Client: The target is an acid phosphatase from Synechococcales.

Target sequence: MSTCAPHRSTTLRRSQWVAGLLAALALQQTCLAAQAEPAAAELKLDQRRLAAIAGLPPAPGSAAEAADLAILEWLQRFRSPEIVATTWLLLDRDLNVFSSAVGTELGKATPMLSAGLHAFMAPVNSAYRGIKQQQGRIRPYIAHPGLEPCLPRENTGSFPSGHAVWFRSTAELLADLLPERRERLHHVGRQGGANRVLCGVHYPSDVEAGQRLGADAALQIIASPQWRAFRQDPALRAELELLRAVPAKALPPMLR

Starting binder: MSKATKEFDKLAAKLFQFLLPGPDLSIEDSAEAYDELLEEVGEVAIIVKAEEEEEEEEEGGDDE

A model of the two together, with the target as the first chain:
Amino acid sequence: MSTCAPHRSTTLRRSQWVAGLLAALALQQTCLAAQAEPAAAELKLDQRRLAAIAGLPPAPGSAAEAADLAILEWLQRFRSPEIVATTWLLLDRDLNVFSSAVGTELGKATPMLSAGLHAFMAPVNSAYRGIKQQQGRIRPYIAHPGLEPCLPRENTGSFPSGHAVWFRSTAELLADLLPERRERLHHVGRQGGANRVLCGVHYPSDVEAGQRLGADAALQIIASPQWRAFRQDPALRAELELLRAVPAKALPPMLR
Amino acid sequence: MSKATKEFDKLAAKLFQFLLPGPDLSIEDSAEAYDELLEEVGEVAIIVKAEEEEEEEEEGGDDE
Repeated sequence: MSTCAPHRSTTLRRSQWVAGLLAALALQQTCLAAQAEPAAAELKLDQRRLAAIAGLPPAPGSAAEAADLAILEWLQRFRSPEIVATTWLLLDRDLNVFSSAVGTELGKATPMLSAGLHAFMAPVNSAYRGIKQQQGRIRPYIAHPGLEPCLPRENTGSFPSGHAVWFRSTAELLADLLPERRERLHHVGRQGGANRVLCGVHYPSDVEAGQRLGADAALQIIASPQWRAFRQDPALRAELELLRAVPAKALPPMLR
Repeated sequence: MSKATKEFDKLAAKLFQFLLPGPDLSIEDSAEAYDELLEEVGEVAIIVKAEEEEEEEEEGGDDE
């Protein structure tokens, strides 16, 4: 039995103060128990718009296809070991990769934010995975044996880049909640995808399409009534206040 | 270094910077600007590759 409002609730984390109080108290318990998952409930993205935004990979034999390969070959010749090492800092699609942008740990210290973003990102992740399967673009290191990737190989389609989508969408959602950190958040959001090109695991076109798709998906989420309700949640607002309290001087430099 | 190689290096750097933080364009305007740049990079890349193949043939002819 769920602890949420449509039926009798039983126990909430803070429910020991619940002692026969009025409908207002029951509403509070219902809201607290339900906030992260129901906040994104029934969220629908415009899938045709997202597919149109992502577009198509370059046509075989086109100048655009030649460019996609040539950039990877160019980067492989000139990337330094130091820059290669930094690409690994943004390997995982995990909220904590944005911690440096806000100057404090994200995740365990921000459970409402973490759970909410995970829920809102689920339909975004589903959308780009569907496009990858439909497009079926072969990864650069499979199609071109001379490429030497400097990040782990994956067995999924190349177009669009899932990292590019995830980093861009997550950055835009965070920037809506923390506009004081927007430039820093956007920096990490773009870098996560760009690192894939630098290391030869995605073509430039895969990443650029993923960043466009990610930006549009975030705009759709931000316009949703679900996101508006999430922004007003008192538990989320308390977490955001703690994040805003980090002084500007305490912010670490951004990776280049 | 040939003129085409220098032009490629400039365009490649510009294209890669497009993936990083940059001008505030709409999604549609950004896609159009990117597509134009990608085509230009590709056209120059084809020239550079042809020059590299010509150099390899000349070096191969000079090999002992």

Consultant: All the structures and outcomes here are computed predictions of the interface, not measurements.

Client: True or false: Phe16→Met strengthens predicted binding to the target.

Consultant: False; predicted binding is essentially unchanged. Phe16, in the binder's first helix, rests on the target's Leu75, Ala194, Val197 and Leu198. Methionine keeps Leu75 and Val197, loses the other two and reaches Ile71. A flexible nonpolar chain apparently serves this greasy patch about as well as a ring. The starting design remains the parent, the best so far.

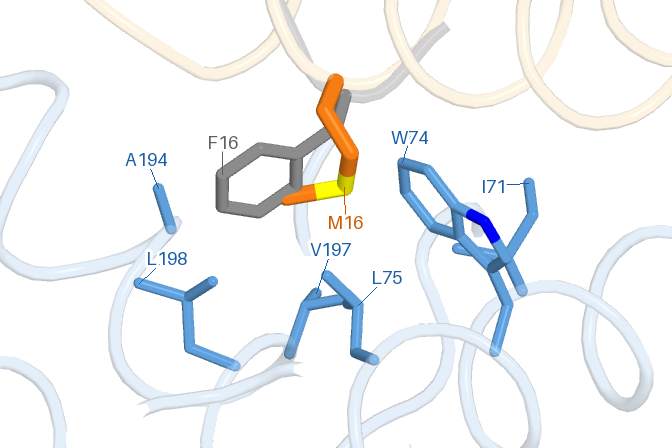
Phe16→Met near target Leu75 and Val197, with the old side chain gray, the new one orange and target residues blue. These views use one predicted model apiece and draw its polar contacts as dashes; the discussion ignores those that don't recur across predictions.

Client: Does the Leu38→His variant still hold onto the target as well as before in the model?

Consultant: Yes, and it is predicted to hold even better. Leu38, in the second helix, lies against the target's Ala64 and Ala67. Histidine keeps both contacts and adds hydrogen bonds to the Ala64 backbone and to Asp68. The gain probably comes from a ring that can pack while also satisfying polar groups, which leucine cannot do. His38 is carried forward.

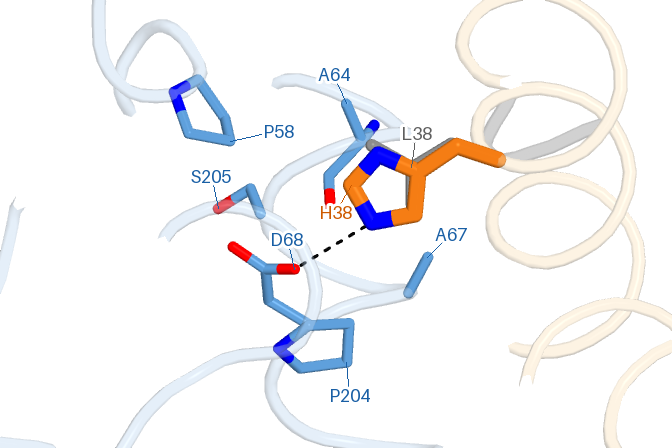
Leu38→His beside target Ala64, Ala67 and Asp68.

Client: Tell me plainly whether Pro21→Ile is predicted to help or harm binding.

Consultant: It helps, in the prediction. Pro21, at the end of the first helix, only grazes the target's Arg190. Ile21 makes a backbone hydrogen bond to that arginine, while binder Leu20 loses its own, and binder Leu19 trades target Val207 for Pro204. Removing proline's rigid ring may let this stretch settle more comfortably. The parent now carries Leu38→His/Pro21→Ile.

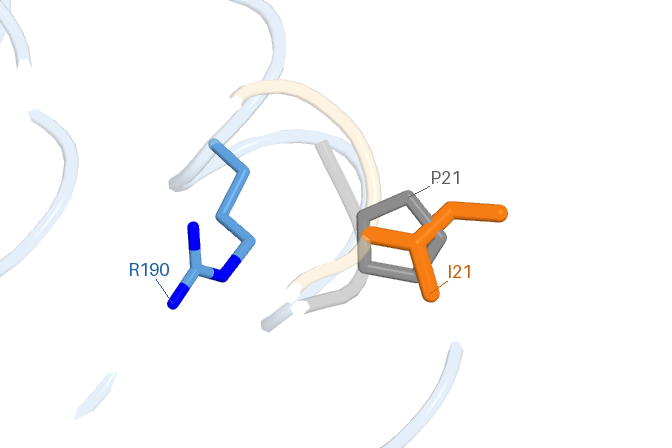
Pro21→Ile beside target Arg190.

Client: Does Ala13→Val make this a weaker binder in the model?

Consultant: No, predicted binding is unchanged. Ala13 in the first helix touches the target's Trp74, and valine does the same. The extra methyl groups find no new partner, so the parent keeps alanine.

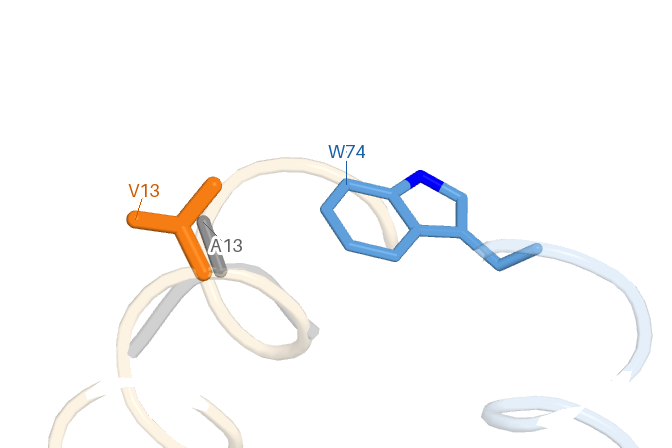
Ala13→Val beside target Trp74.

Client: If the binder carried Ile27→Leu, would its predicted binding get stronger?

Consultant: No, it would be expected to stay about the same. Ile27, early in the second helix, meets the target's Ile53, Ala215 and Asp216. Leucine keeps Asp216 and exchanges the other two for Arg212. Moving the branch of the side chain seems to trade one set of contacts for a comparable one. Ile27 stays.

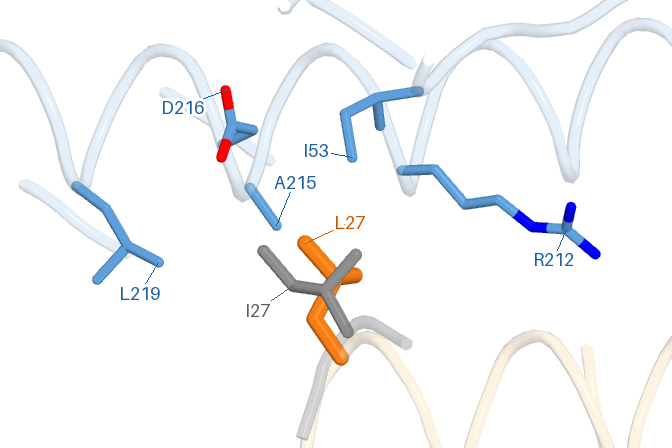
Ile27→Leu among target Ile53, Arg212, Ala215 and Asp216.

Client: Does Ile21→Arg strengthen the binder's modelled hold on the target?

Consultant: No, modelled binding stays roughly where it is. Arginine makes the same backbone hydrogen bond to the target's Arg190 as isoleucine does. Since such different side chains perform alike, the earlier gain probably owes more to losing proline than to isoleucine itself. The parent retains Ile21.

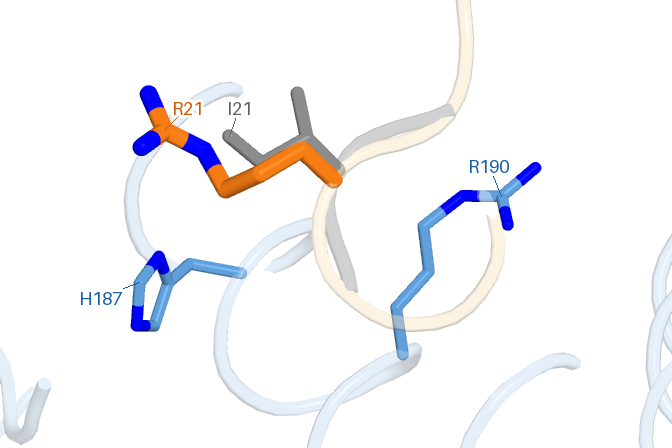
Ile21→Arg near target His187 and Arg190.

Client: True or false: Ala31→Lys strengthens predicted binding.

Consultant: False; the prediction is essentially unchanged. Ala31 in the second helix sits against the target's Arg212. Lysine keeps that contact but brings a positive charge close to another, and the salt bridge from binder Asp35 to Arg212 disappears. Binder Ile27 gains a contact with the arginine, which may offset the cost. Lysine is not adopted.

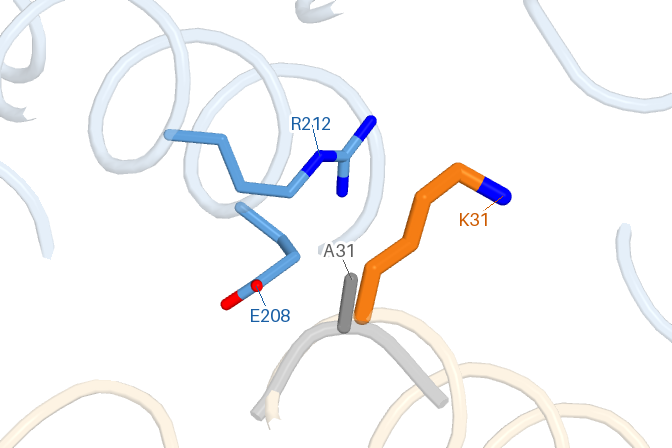
Ala31→Lys near target Glu208 and Arg212.

Client: In the model, does the Ile46→Asn variant hold on as well as the parent?

Consultant: Yes, just as well, by prediction. Ile46, far along the second helix, rests on the target's Ala63 and Ala66, whereas the polar asparagine hardly reaches them. That suggests this outlying nonpolar contact contributes little. The parent stays as it is.

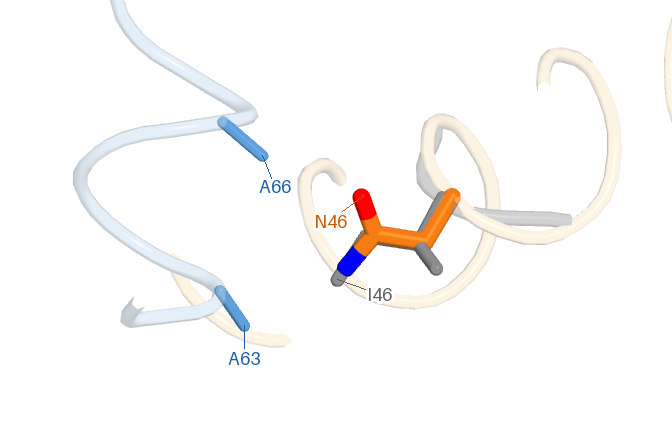
Ile46→Asn beside target Ala63 and Ala66.

Client: Plainly, is Glu39→Met expected to help or harm binding?

Consultant: Neither is expected, really. Glu39 in the second helix just brushes the target's Ala63 and Ala64. Methionine settles against both, and binder His38 adds packing with target Asp68. A nonpolar chain suits those alanines, but as in the last step, contact with this small patch seems to matter little. Glu39 stays.

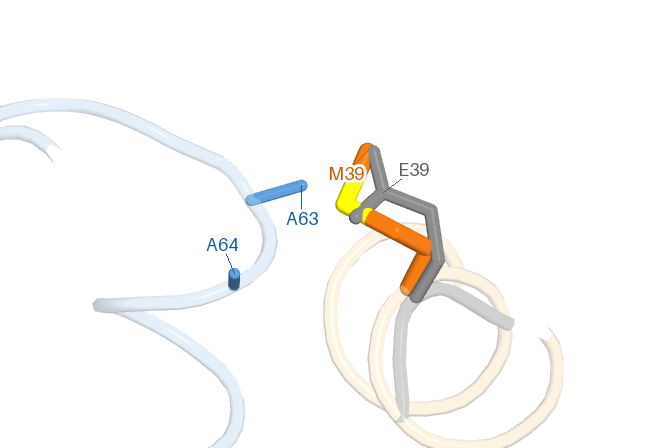
Glu39→Met beside target Ala63 and Ala64.

Client: Does Leu19→Phe make this a weaker binder in the prediction?

Consultant: Yes, predicted binding is far weaker. Leu19, late in the first helix, fits against the target's Val197, Pro204 and Glu208, while its backbone hydrogen bonds to Arg190 and Gln211. Phenylalanine keeps only Val197, meets Ile71 and Leu75 instead, and loses both hydrogen bonds.

The whole binder shifts: its Asp9 loses a hydrogen bond to target Trp74, and its Phe16 leaves Leu75. The likely reason is that the ring is too bulky for leucine's space, so even a swap between nonpolar residues can unseat the helix. Leu19 stays.

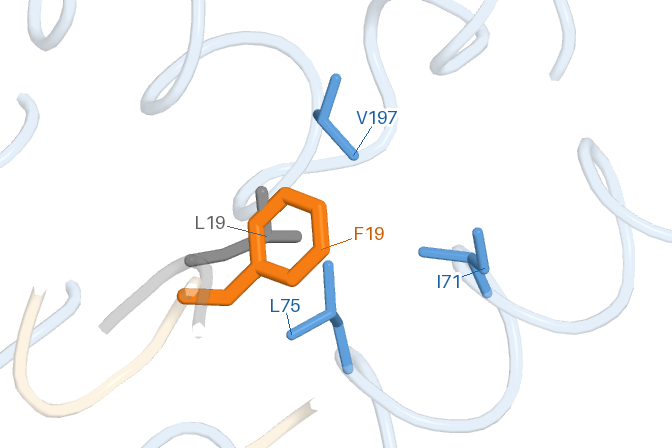
Leu19→Phe near target Ile71, Leu75 and Val197, with the old binder laid onto the new pose.

Client: With Ala13→Asn, would predicted binding get stronger?

Consultant: No, it would be expected to stay about the same. Asparagine leans on the target's Trp74 just as alanine does, and its amide finds no hydrogen bond across the interface. Together with valine, this suggests that position 13 accepts modest side chains of either polarity. The parent keeps Ala13.

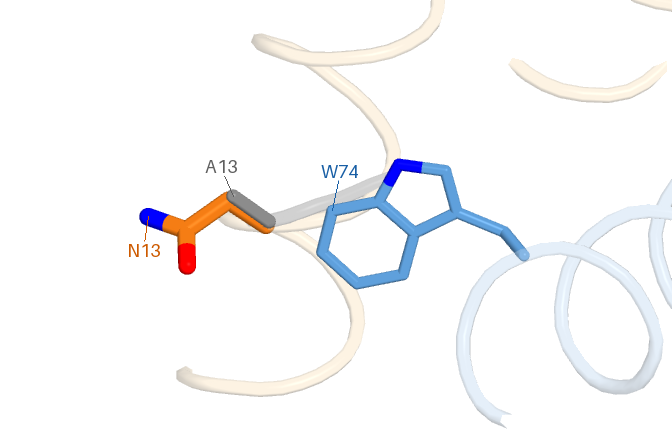
Ala13→Asn beside target Trp74.

Client: Does Ala12→Ser strengthen the modelled hold on the target?

Consultant: No, modelled binding stays roughly level. Ala12 in the first helix also lies against the target's Trp74, and serine preserves the contact. Its small, neutral hydroxyl seems to fit without gaining a partner on the target. Ala12 stays.

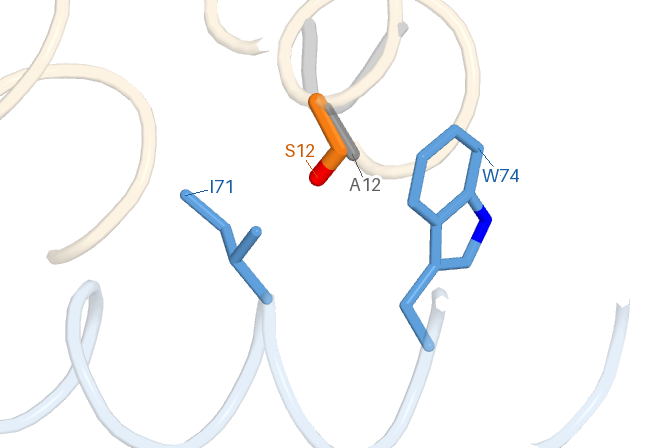
Ala12→Ser near target Ile71 and Trp74.

Client: True or false: Tyr34→Trp strengthens predicted binding.

Consultant: False; predicted binding barely moves. In the parent, Tyr34 of the second helix lies on the target's Glu208. The larger tryptophan also reaches Pro204, and binder Phe18, Leu19 and Ile27 each pick up a contact, but the salt bridge from binder Asp35 to target Arg212 is lost. Gains and losses may cancel, and Tyr34 remains.

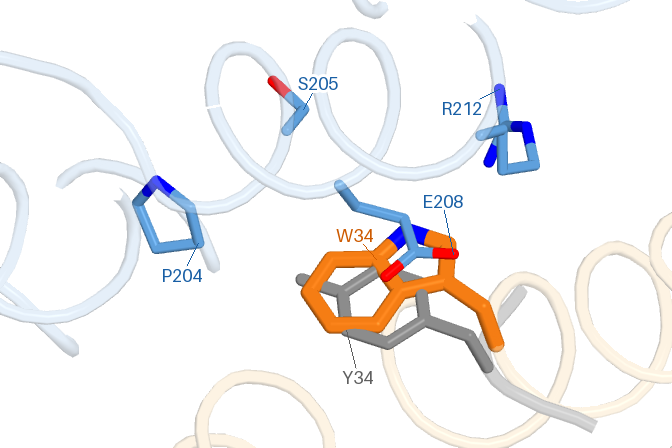
Tyr34→Trp near target Pro204, Glu208 and Arg212.

Client: Is the Phe16→Tyr variant predicted to hold on as well as before?

Consultant: Yes, it is predicted to do just as well. Tyrosine keeps phenylalanine's contacts with the target's Leu75, Ala194 and Leu198 but loses Val197. The ring still covers most of the nonpolar patch, and the added hydroxyl makes no hydrogen bond to the target. Phe16 stays.

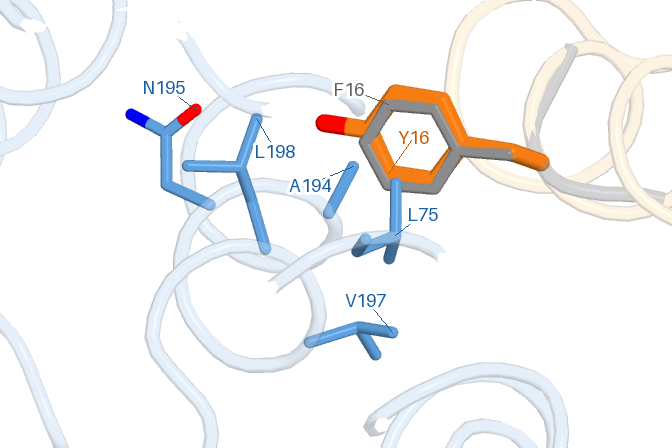
Phe16→Tyr among target Leu75, Ala194, Val197 and Leu198.

Client: Tell me plainly whether Phe8→Val helps or harms predicted binding.

Consultant: It harms predicted binding. Phe8 in the first helix covers the target's Ala70 and Trp74, while valine makes no lasting contact with the target. Binder Asp9 exchanges its hydrogen bond to Trp74 for packing there and a salt bridge to target Arg77, and binder Asp35 loses its bridge to Arg212. Valine is probably too short to replace the ring, and the new contacts evidently fall short of compensating. The parent keeps Phe8.

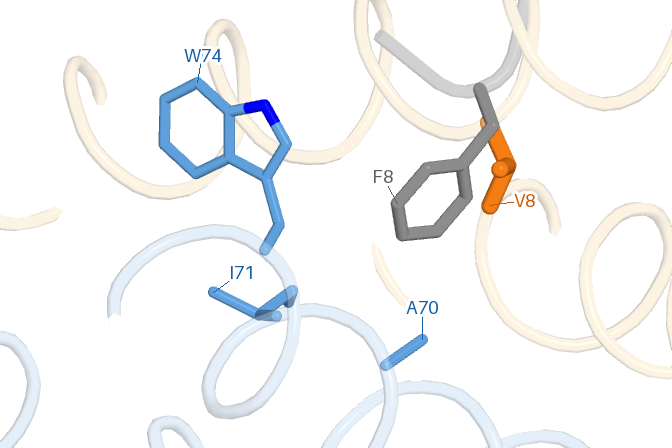
Phe8→Val near target Ala70, Ile71 and Trp74.

Client: On the current parent, does Phe16→Met make a weaker binder in the model?

Consultant: No, predicted binding is unchanged, as in the first step. Methionine again keeps the target's Leu75 and Val197 and gives up Ala194 and Leu198, this time without reaching Ile71. Binder Ala13 and Leu19 each lose a contact too. The contacts alone don't explain why this costs so little. Phe16 is retained.

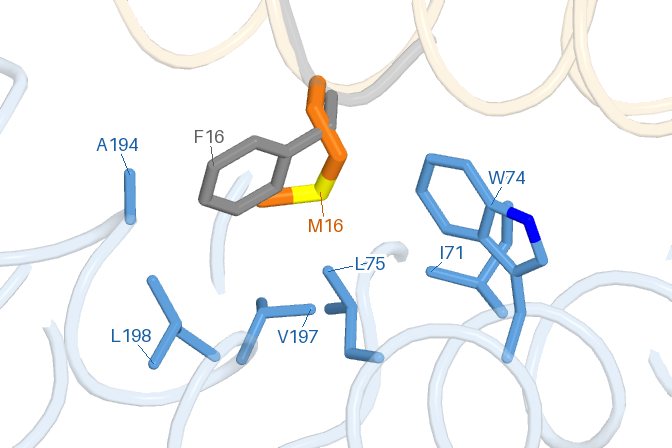
Phe16→Met among target Leu75, Ala194, Val197 and Leu198.

Client: If the binder carried Tyr34→Phe, would modelled binding get stronger?

Consultant: No, modelled binding would stay about the same. Phenylalanine keeps the contact with the target's Glu208 and adds Pro204, while the salt bridge from binder Asp35 to target Arg212 drops out, as it does with tryptophan. All three aromatic residues perform alike, so the tyrosine hydroxyl appears dispensable. The parent is unaltered.

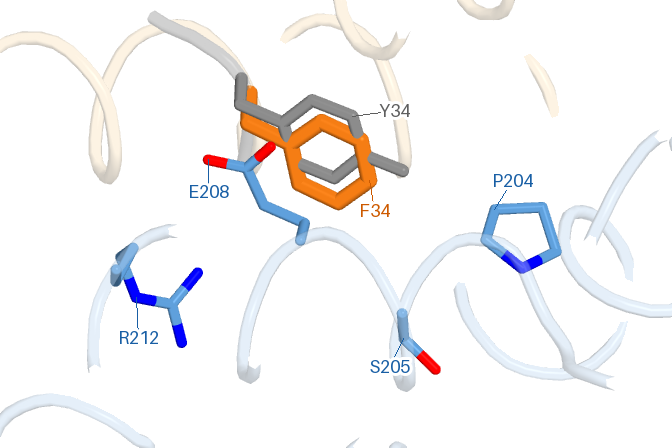
Tyr34→Phe near target Pro204, Glu208 and Arg212.

Client: Does Ala12→Asp strengthen the predicted hold on the target?

Consultant: No, predicted binding gets far weaker, and the model cannot place this variant on the target with confidence, so its contacts are unknown. Alanine and serine both fit against the target's Trp74. Aspartate is larger and charged, and pressing its carboxylate against that ring could crowd the site and strip water from the charge, though this is only an inference. Ala12 stays.

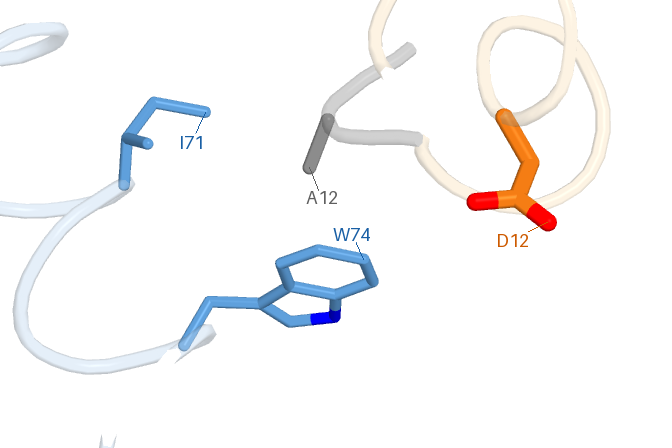
Ala12→Asp near target Ile71 and Trp74, with the variant laid onto the earlier design's pose.

Client: Which design comes out best, and what does this target want from a binder?

Consultant: The best carries Leu38→His/Pro21→Ile. It is predicted to bind far better than the start, and its interface is modelled with confidence.

Final binder: MSKATKEFDKLAAKLFQFLLIGPDLSIEDSAEAYDELHEEVGEVAIIVKAEEEEEEEEEGGDDE

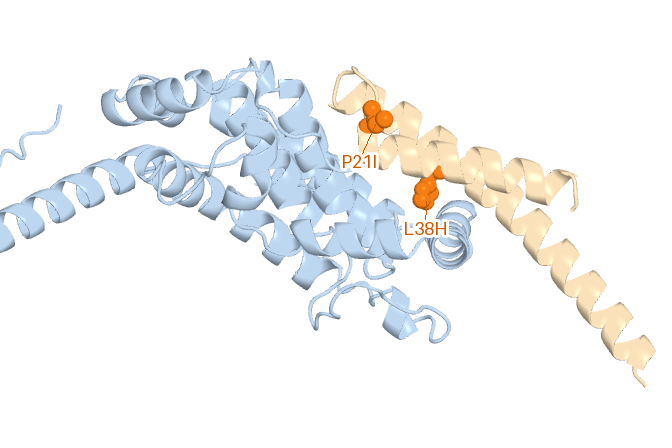
The whole final complex, with the target pale blue, the binder pale orange and the side chains that differ from the start as orange spheres.

Consultant: The predictions favor a first helix fitted closely to the target's nonpolar surface. That means a large ring at binder position 8 against target Ala70 and Trp74, and a small neutral residue at 12. Position 16 takes phenylalanine, tyrosine or methionine over the patch around target Leu75. Leucine at 19 fits by target Val197 and Pro204, with its backbone bonded to Arg190 and Gln211. At 21, isoleucine or arginine is favored over proline, each offering its backbone to target Arg190.

On the second helix, the predictions favor histidine at 38, which combines packing with hydrogen bonds to target Ala64 and Asp68. Any of the three aromatics tried serves at 34, and binder positions 13, 27, 31, 39 and 46 tolerate the mutations tried without gaining from them. What the predictions advise against is shrinking Phe8 to valine, enlarging Leu19 to phenylalanine, or putting aspartate at 12 beside the target's Trp74.